Target, the transcriptional regulator MraZ from Actinomycetota: MVARFFGTYEHTLDAKGRVILPVRFRAAFDQGGYLTQNHDGCLALWTPEQFERQMRDREERESAGRPERNQARMWASTSHEVELDRQGRMPIPSRLREFAGLRENVLVTGIINRVELWDPTRWEEKVGPEEQRLADGLADGLADGNEG

Starting design, a 94-residue minibinder: GRVRIEVEGITLDDLDRAMDRAARRLRRARRRYRRSRSRRDRREAREEVYLLVFEFIVLRAAADLMRSGREAEARDLLRAFFTANPRAYERFRS

Folding the sequences together gives this model.
Amino acid sequence: MVARFFGTYEHTLDAKGRVILPVRFRAAFDQGGYLTQNHDGCLALWTPEQFERQMRDREERESAGRPERNQARMWASTSHEVELDRQGRMPIPSRLREFAGLRENVLVTGIINRVELWDPTRWEEKVGPEEQRLADGLADGLADGNEG
Amino acid sequence: GRVRIEVEGITLDDLDRAMDRAARRLRRARRRYRRSRSRRDRREAREEVYLLVFEFIVLRAAADLMRSGREAEARDLLRAFFTANPRAYERFRS
Repeated sequence: MVARFFGTYEHTLDAKGRVILPVRFRAAFDQGGYLTQNHDGCLALWTPEQFERQMRDREERESAGRPERNQARMWASTSHEVELDRQGRMPIPSRLREFAGLRENVLVTGIINRVELWDPTRWEEKVGPEEQRLADGLADGLADGNEG
Repeated sequence: GRVRIEVEGITLDDLDRAMDRAARRLRRARRRYRRSRSRRDRREAREEVYLLVFEFIVLRAAADLMRSGREAEARDLLRAFFTANPRAYERFRS
């Protein structure tokens, strides 16, 4: 059964670099999870099942001769296994905090098959306007058709 | 009263129209955020922006699945989303 995540929550990092997960997301991570670098400078948190699925998808693309050979191996080697503590807090390694620009405030958002962690300012600059531009392009009626 | 969520009759045109409505609401919410002067008003506008961006992302994902011939997956996604967000379903129906 594949977990699905919906909703956006603002939380803070504590002094030890931990962020609390929303209560409704915690059960999916009882067996731990995997924290990866993600698009636009955010982090993605995957359940073990979803992480395995992501690895299989990348391996299939490598076998099909797609660009970026060894994509699955590279992605796996830069991923970080994490566990929630008894209070539902997740430690974020300092290198990943630096990558994502996480300092005090963290936007924790469920994006269907994963949880994303964002600096709120970076999110406002990158995600909101991008979705608005895509929506405006659809309303204008002339999508390229190759961006699928 | 409970609202029964019906996703089997949702068409790609329904999703496109809902995405357009969400885009217009998002544009208005972002404008409110930029013009807000109090912390409370700014927080409320920002929360609305988060909600609308997320709704747009889900509607787009469902539409992409339908365009790819994966209608059952699209309907499963929509049912899960509307079950978790009944107010989004009420807006979608209206």

The site on MraZ combines an N-terminal loop (Arg4, Phe6, Gly7), a surface of strands (Thr8, Glu10, Leu107, Ile111) and a largely helical, acidic stretch from Trp123 onward. The binder's second helix lies across the site, its first helix meets the target's helical stretch, and its third sits by the N-terminal loop. All structures and binding effects described here are computed predictions, not measurements.

Each variant is made from and compared with the working design, the best one so far. Substitutions are always in the binder.

## Variant 1: positions 49, 57 and 77

In the second helix, Val49 rests on target Trp123 and Ile57 on target Glu131, while Leu77 in the third covers target Phe6 and Ile112. What does Val49→Ala + Ile57→Arg + Leu77→Gln do?

Result: Predicted binding is weaker, and the binder cannot be placed reliably. Losing nonpolar contact is a plausible cause, though the three effects cannot be separated.

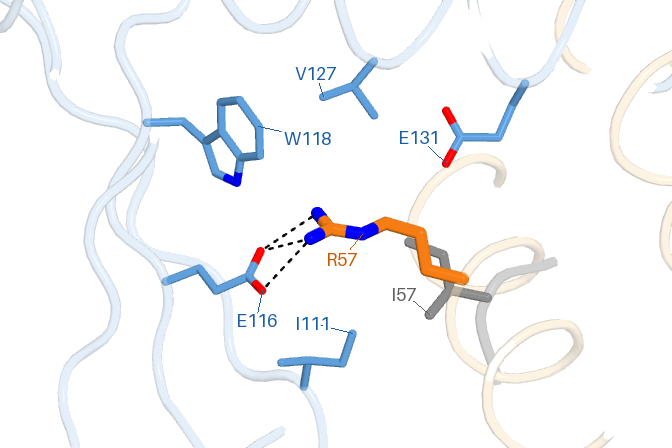
Ile57→Arg near target Ile111, Val127 and Glu131, with the old side chain gray, the new one orange and target residues blue. Dashes in these pictures mark polar contacts in a single prediction; the discussion ignores those that don't recur across predictions.

## Variant 2: position 19

Met19, in the first helix, only grazes target Leu138. How does Met19→Leu fare?

Result: It scores below the working design and yields no dependable model of the complex. So marginal a contact does not explain the drop.

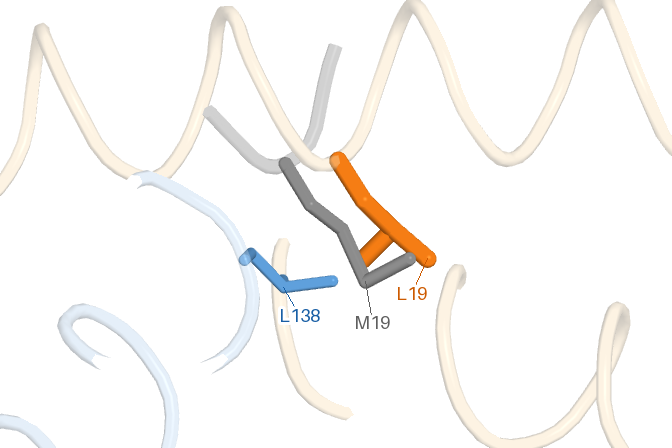
Met19→Leu beside target Leu138.

## Variant 3: positions 26, 61 and 84

Leu26 in the first helix lies against target Gln132. Ala61 in the second and Ala84 in the third brush target Ile112 and Phe6, respectively. What follows from Leu26→Lys + Ala61→Lys + Ala84→Ile?

Result: The calculation strongly disfavors the variant and leaves its placement uncertain. Larger side chains may not fit where the alanines sit, but the new charges could also matter.

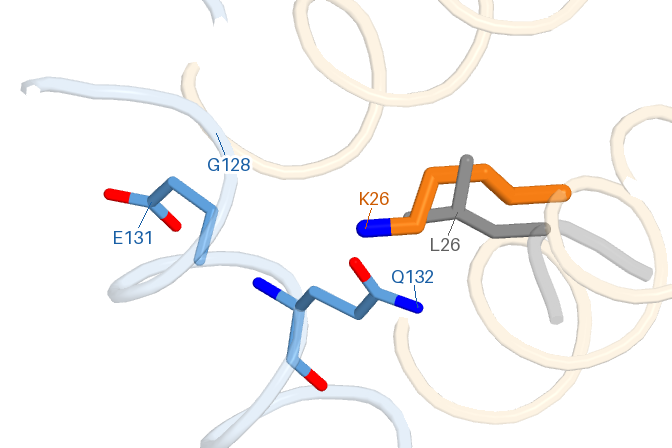
Leu26→Lys with target Gly128, Glu131 and Gln132.

## Variant 4: position 23

The backbone of Ala23, in the first helix, hydrogen-bonds to target Gln132. What is the effect of Ala23→Val?

Result: Predicted binding is much weaker, with no trustworthy pose. Branched valine may hinder the helix's close approach in this particular design.

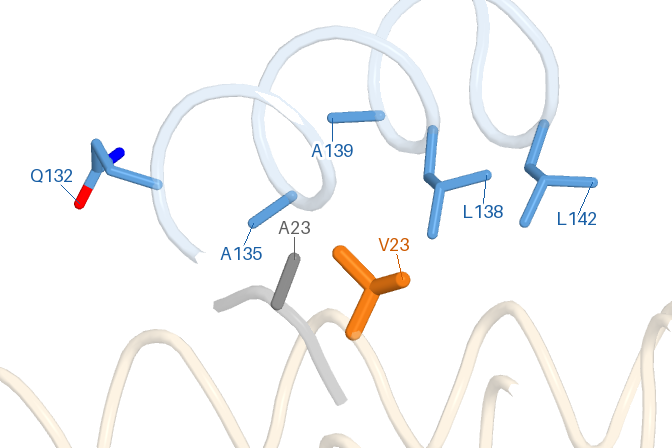
Ala23→Val near target Gln132, Ala135 and Leu138.

## Variant 5: positions 26, 54 and 57

Phe54, midway along the second helix, sits against target Phe6, Gly110 and Ile111. Binder Leu26 and Ile57 touch target Gln132 and Glu131. How does Leu26→Val + Phe54→Lys + Ile57→Ala compare?

Result: It is far inferior by the score, and no clear arrangement emerges. Burying lysine's charge could be costly, as could shrinking the other two side chains.

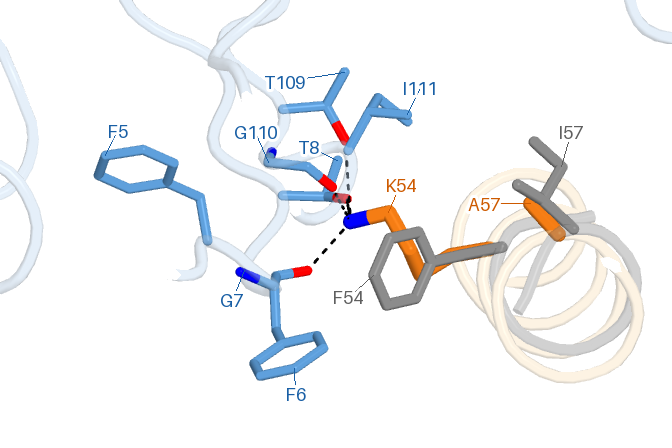
Phe54→Lys and Ile57→Ala with target Phe6, Gly110 and Ile111.

## Variant 6: positions 27, 50 and 56

Arg27 in the first helix makes a salt bridge to target Asp136 and a backbone hydrogen bond to target Gln132. In the second helix, Tyr50 contacts target Thr8, Glu10, Leu107 and Trp123, hydrogen-bonding to the glutamate, and Phe56 meets target Ala135. What happens with Arg27→Lys + Tyr50→Gln + Phe56→Leu?

Result: The variant scores far below the working design, and its contacts cannot be read with confidence. Removing two aromatic rings probably sacrifices packing, although no substitution is tested alone.

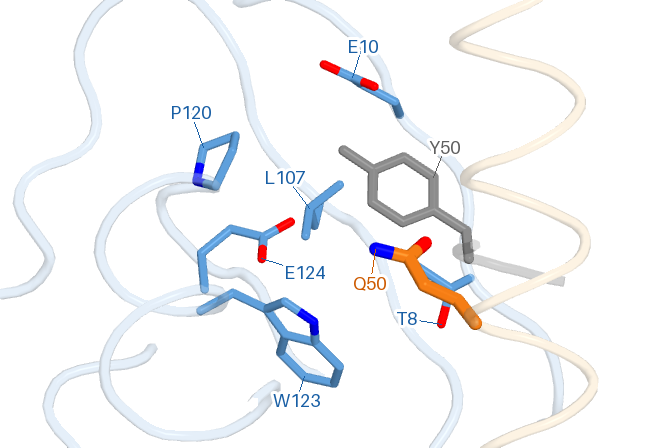
Tyr50→Gln among target Thr8, Glu10, Leu107 and Trp123.

## Variant 7: position 27

Binder Arg27 pairs with target Asp136 and bonds through its backbone to target Gln132. What does Arg27→Met do?

Result: Predicted binding is far weaker, and the pose is unresolved. Methionine is long but uncharged, which suggests that the starting design depends on this salt bridge.

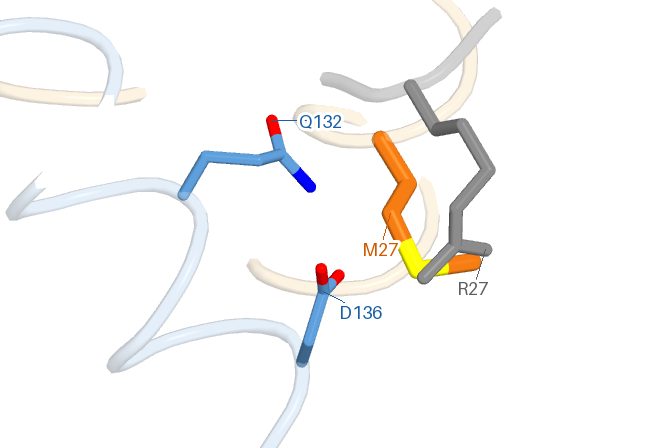
Arg27→Met with target Gln132 and Asp136.

## Variant 8: positions 23, 26 and 54

Binder Ala23 and Leu26 both engage target Gln132, while binder Phe54 lies on target Phe6, Gly110 and Ile111. How does Ala23→Gln + Leu26→Ala + Phe54→Met fare?

Result: It is superior by the score and becomes the working design. Met54 rests on target Ile111, Gln23 skims target Glu131 and Gln132, and Ala26 has no lasting contact. Binder Arg30 gains a hydrogen bond to the backbone of target Gly128, and binder Phe56 reaches target Gln132. Meanwhile, binder Tyr50 lets go of target Glu10, and binder Asp76 loses its backbone bond to target Arg4. Less bulk at 26 and 54 may let the helices settle differently, but the credit belongs to the set.

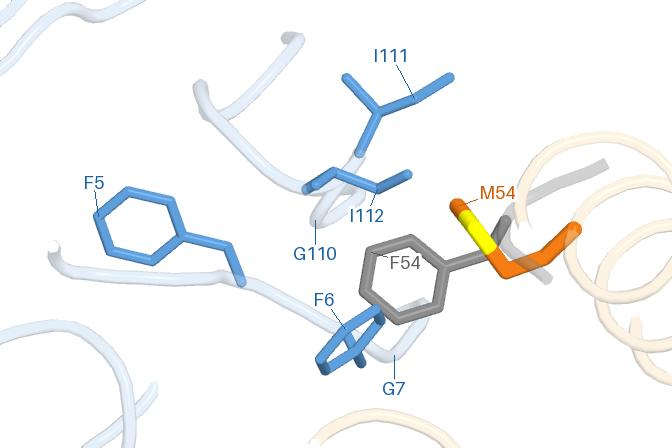
Phe54→Met near target Phe6, Gly110 and Ile111.

## Variant 9: position 54

Binder Met54 now leans on target Ile111. What comes of Met54→Lys?

Result: The calculation heavily disfavors it and finds no reliable pose. The two side chains are similar in length, so the likely problem is a positive charge partly shielded from water. That may also have contributed in variant 5.

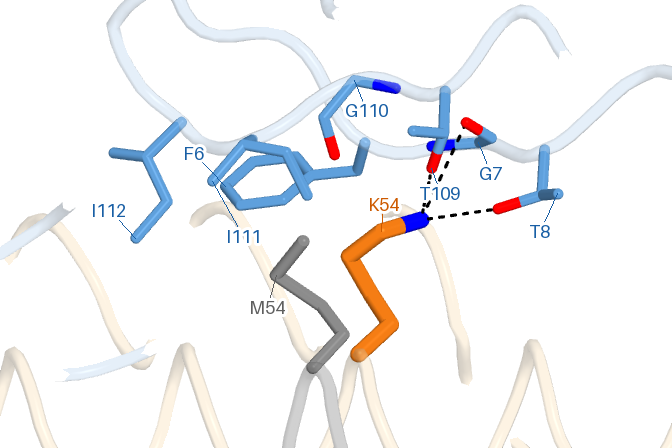
Met54→Lys with target Phe6, Gly7, Thr8 and Ile111.

## Variant 10: positions 46, 49 and 64

Along the second helix, Arg46 forms salt bridges with target Glu10 and Glu124, Val49 touches target Trp123, and Asp64 just reaches target Ala139. How does Arg46→Met + Val49→Asp + Asp64→Asn compare?

Result: It scores below the working design. Met46 settles on target Leu107 and Trp123, Asp49 lies near the like charge of target Glu131, and Asn64 has no stable partner. Binder Met54 gains packing, while binder Arg30 loses its bond to target Gly128 and binder Ala80 leaves target Phe6. Lost salt bridges and added repulsion plausibly outweigh the new nonpolar contacts.

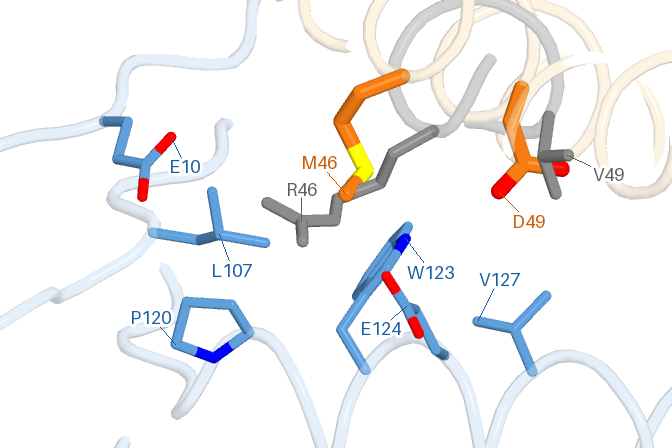
Arg46→Met and Val49→Asp near target Glu10, Leu107, Trp123 and Glu124.

## Variant 11: position 80

Ala80, in the third helix, sits against target Phe6. What is the effect of Ala80→Asp?

Result: Predicted binding is much stronger, and the substitution is carried forward. Asp80 keeps the contact with target Phe6 and adds packing and a salt bridge with target Arg4. This charge pairing is the likeliest source of the gain. Elsewhere, binder Tyr50 recovers its contacts with target Glu10 and binder Met54 reaches target Phe6, while binder Tyr33 and Arg46 release target Glu124.

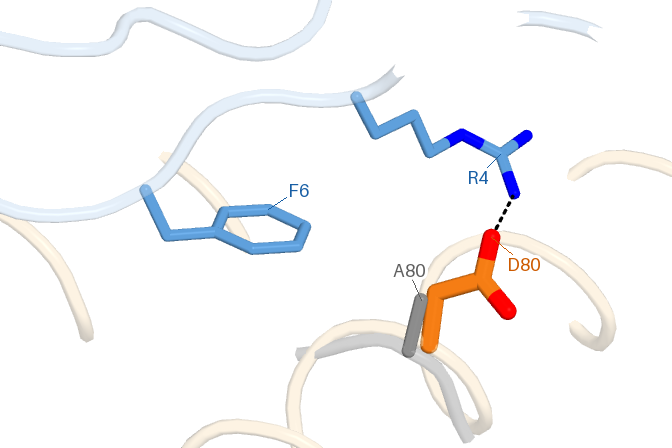
Ala80→Asp with target Arg4 and Phe6.

## Variant 12: position 23

Binder Gln23 makes only glancing contact with target Glu131. What does Gln23→Val do?

Result: The two designs score about level, so Gln23 stays. Val23 fits against target Glu131 and Ala135 without evident benefit. Valine here is very costly in variant 4, so its effect appears to depend on the surrounding residues.

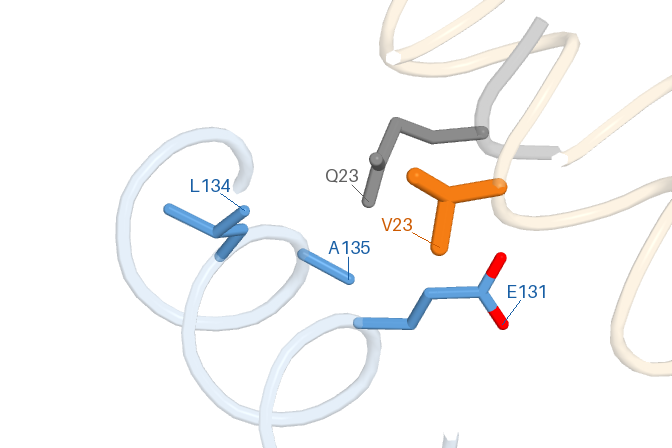
Gln23→Val beside target Glu131, Leu134 and Ala135.

## Variant 13: position 54

In the working design, Met54 lies over target Phe6 and Gly7. What happens with Met54→Asp?

Result: The calculation favors it, and Asp54 joins the working design. The aspartate sits on target Gly7 and hydrogen-bonds to both the backbone and the side chain of target Thr8. A short carboxylate can accept hydrogen bonds that lysine cannot, which may explain why the two charges fare so differently. A spot that accommodates nonpolar residues can still offer polar partners.

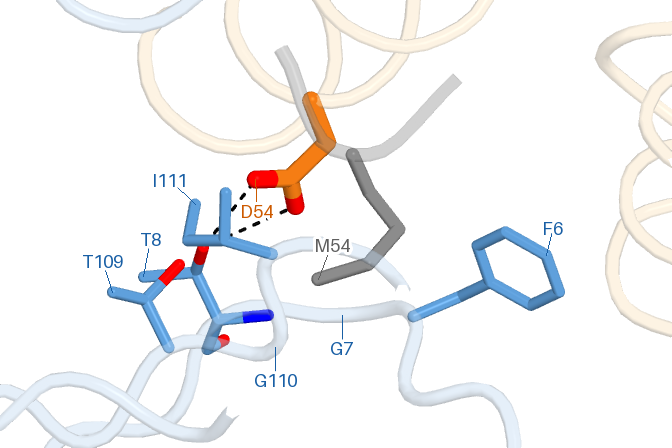
Met54→Asp with target Phe6, Gly7 and Thr8.

## Variant 14: position 19

Binder Met19 now has no persistent contact with the target. How does Met19→Leu fare in this setting?

Result: Predicted binding is essentially unchanged, and Met19 is retained. Leu19 also stays clear of the target. The penalty seen in variant 2 does not recur, perhaps because the interface is now better anchored elsewhere.

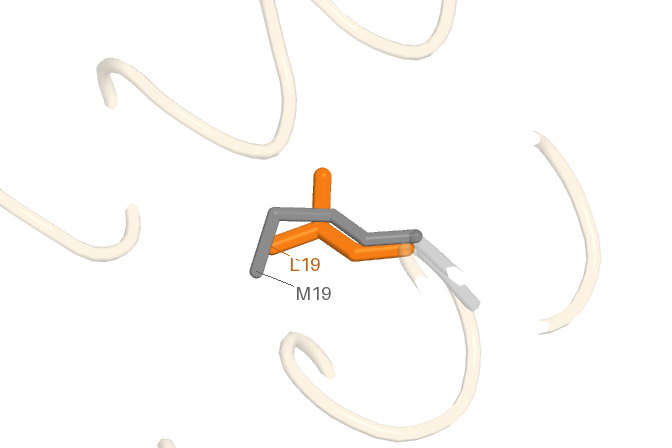
Met19→Leu, with no target residue near enough to draw.

## Variant 15: positions 50, 60 and 70

Binder Tyr50 spans target Thr8, Glu10, Leu107 and Trp123. Arg60, in the same helix, touches target Ala135 and pairs with target Asp136. Arg70, in a binder loop, lies along target Ala143 and Asp144, bonding to the alanine's backbone. What follows from Tyr50→Asn + Arg60→Asn + Arg70→Ala?

Result: This variant is inferior by the score, and the binder shifts. Asn50 touches target Thr8 and hydrogen-bonds to target Trp123, but Asn60 and Ala70 disengage, and binder Leu65 leaves target Ala139. The shorter side chains apparently lack the reach of the originals, though their individual shares are unknown.

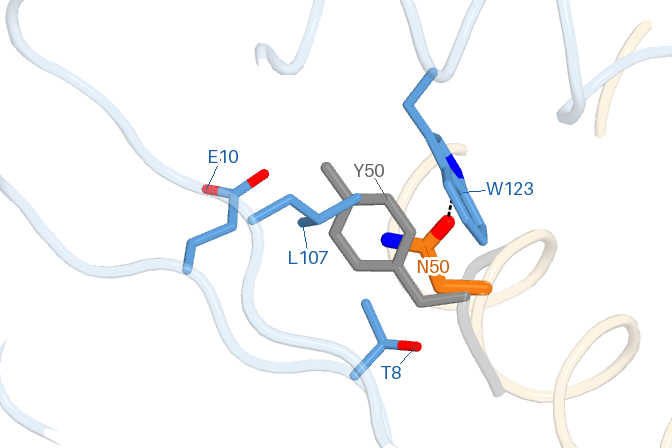
Tyr50→Asn among target Thr8, Glu10, Leu107 and Trp123.

## Variant 16: positions 46, 57 and 76

Binder Arg46 pairs with target Glu10, and binder Ile57 nestles against target Ile111 and Leu134. Asp76 in the third helix holds target Arg4 by a salt bridge and a backbone hydrogen bond. How does Arg46→Lys + Ile57→Leu + Asp76→Leu compare?

Result: Predicted binding is weaker. Lys46 pairs with target Glu124 instead, Leu57 moves to target Ala135, and Leu76 hardly meets target Arg4. Binder Tyr50 also loses its packing against target Glu10. Any of these could contribute, and even the conservative substitutions end up with different partners.

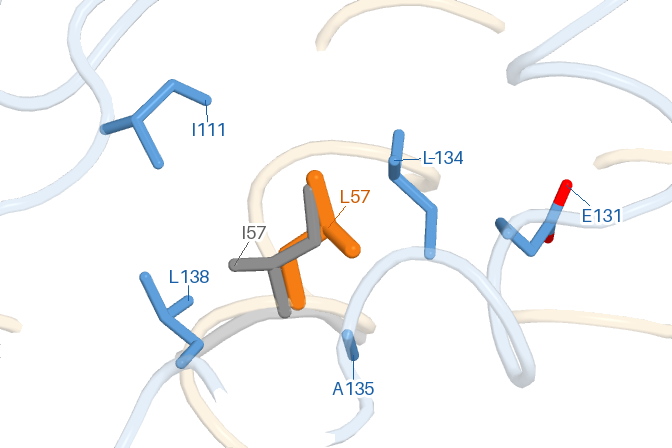
Ile57→Leu near target Ile111, Leu134 and Ala135.

## Variant 17: position 2

Arg2, in a loop at the binder's N-terminus, has no regular target partner. What does Arg2→Ala do?

Result: The calculation has no clear preference, and the working design stands. Ala2 makes no stable contact either, as expected for a position outside the interface.

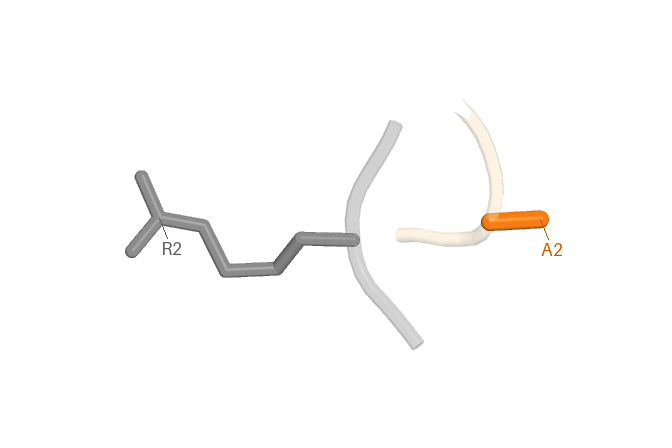
Arg2→Ala, with the old binder overlaid on the new pose and no target residue close enough to show.

## Variant 18: positions 30, 54 and 80

Arg30 in the first helix bonds to the backbone of target Gly128 and pairs with target Glu131. Binder Asp54 engages target Gly7 and Thr8, and binder Asp80 engages target Arg4 and Phe6. What comes of Arg30→Ile + Asp54→His + Asp80→Asn?

Result: It scores far below the working design, with no credible placement. Removing salt bridges along with the carboxylate that holds target Thr8 probably accounts for this, but no single substitution can be blamed.

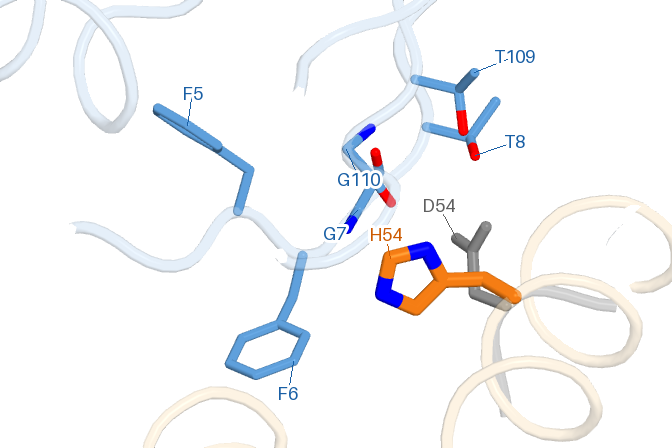
Asp54→His, overlaid on the earlier design's pose, with target Phe6, Gly7 and Thr8.

## The final design

The best design is variant 13, which differs from the start by Ala23→Gln + Leu26→Ala + Phe54→Asp + Ala80→Asp. It scores far above the starting design, and its interface is modelled with confidence.

Final sequence: GRVRIEVEGITLDDLDRAMDRAQRRARRARRRYRRSRSRRDRREAREEVYLLVDEFIVLRAAADLMRSGREAEARDLLRDFFTANPRAYERFRS

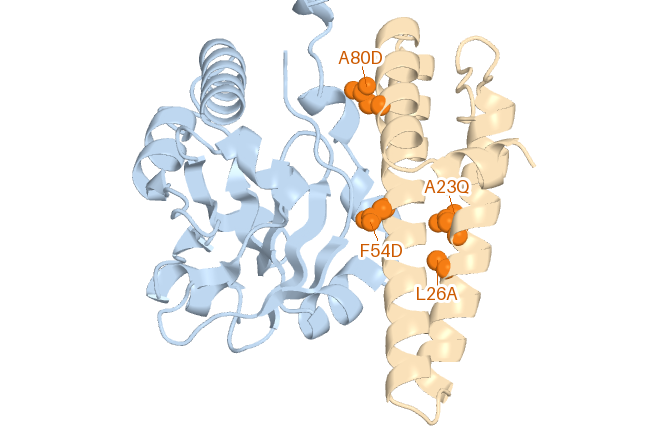
The whole final complex, with the target pale blue, the binder pale orange and side chains that differ from the start as orange spheres.

## What this target wants from a binder

The predictions most clearly favor two aspartates on the binder, each supported by a single substitution: one at 80 to pair with target Arg4, and one at 54 to accept hydrogen bonds from target Thr8. Binder Asp76 gives target Arg4 a further acidic partner.

Opposite the target's acidic residues, the favored design carries arginines at 30, 46 and 60, which reach target Glu131, Glu10 and Asp136. Aromatic and nonpolar side chains fill the space between. Binder Val49, Tyr50 and Val53 gather around target Trp123, binder Ile57 meets target Ile111 and Leu134, and binder Val58, Leu77 and Phe81 cover target Phe6. The case for these positions is less direct, resting on modelled contacts and, for some, on combined substitutions.

The calculation disfavors lysine at binder position 54 and, in the starting design, methionine in place of Arg27. It also disfavors combinations that shorten binder Tyr50, strip away salt bridges or put an acid at 49 near target Glu131. Binder positions 19 and 23 respond differently as the design changes, so a prediction there is best trusted only in the setting where it is made.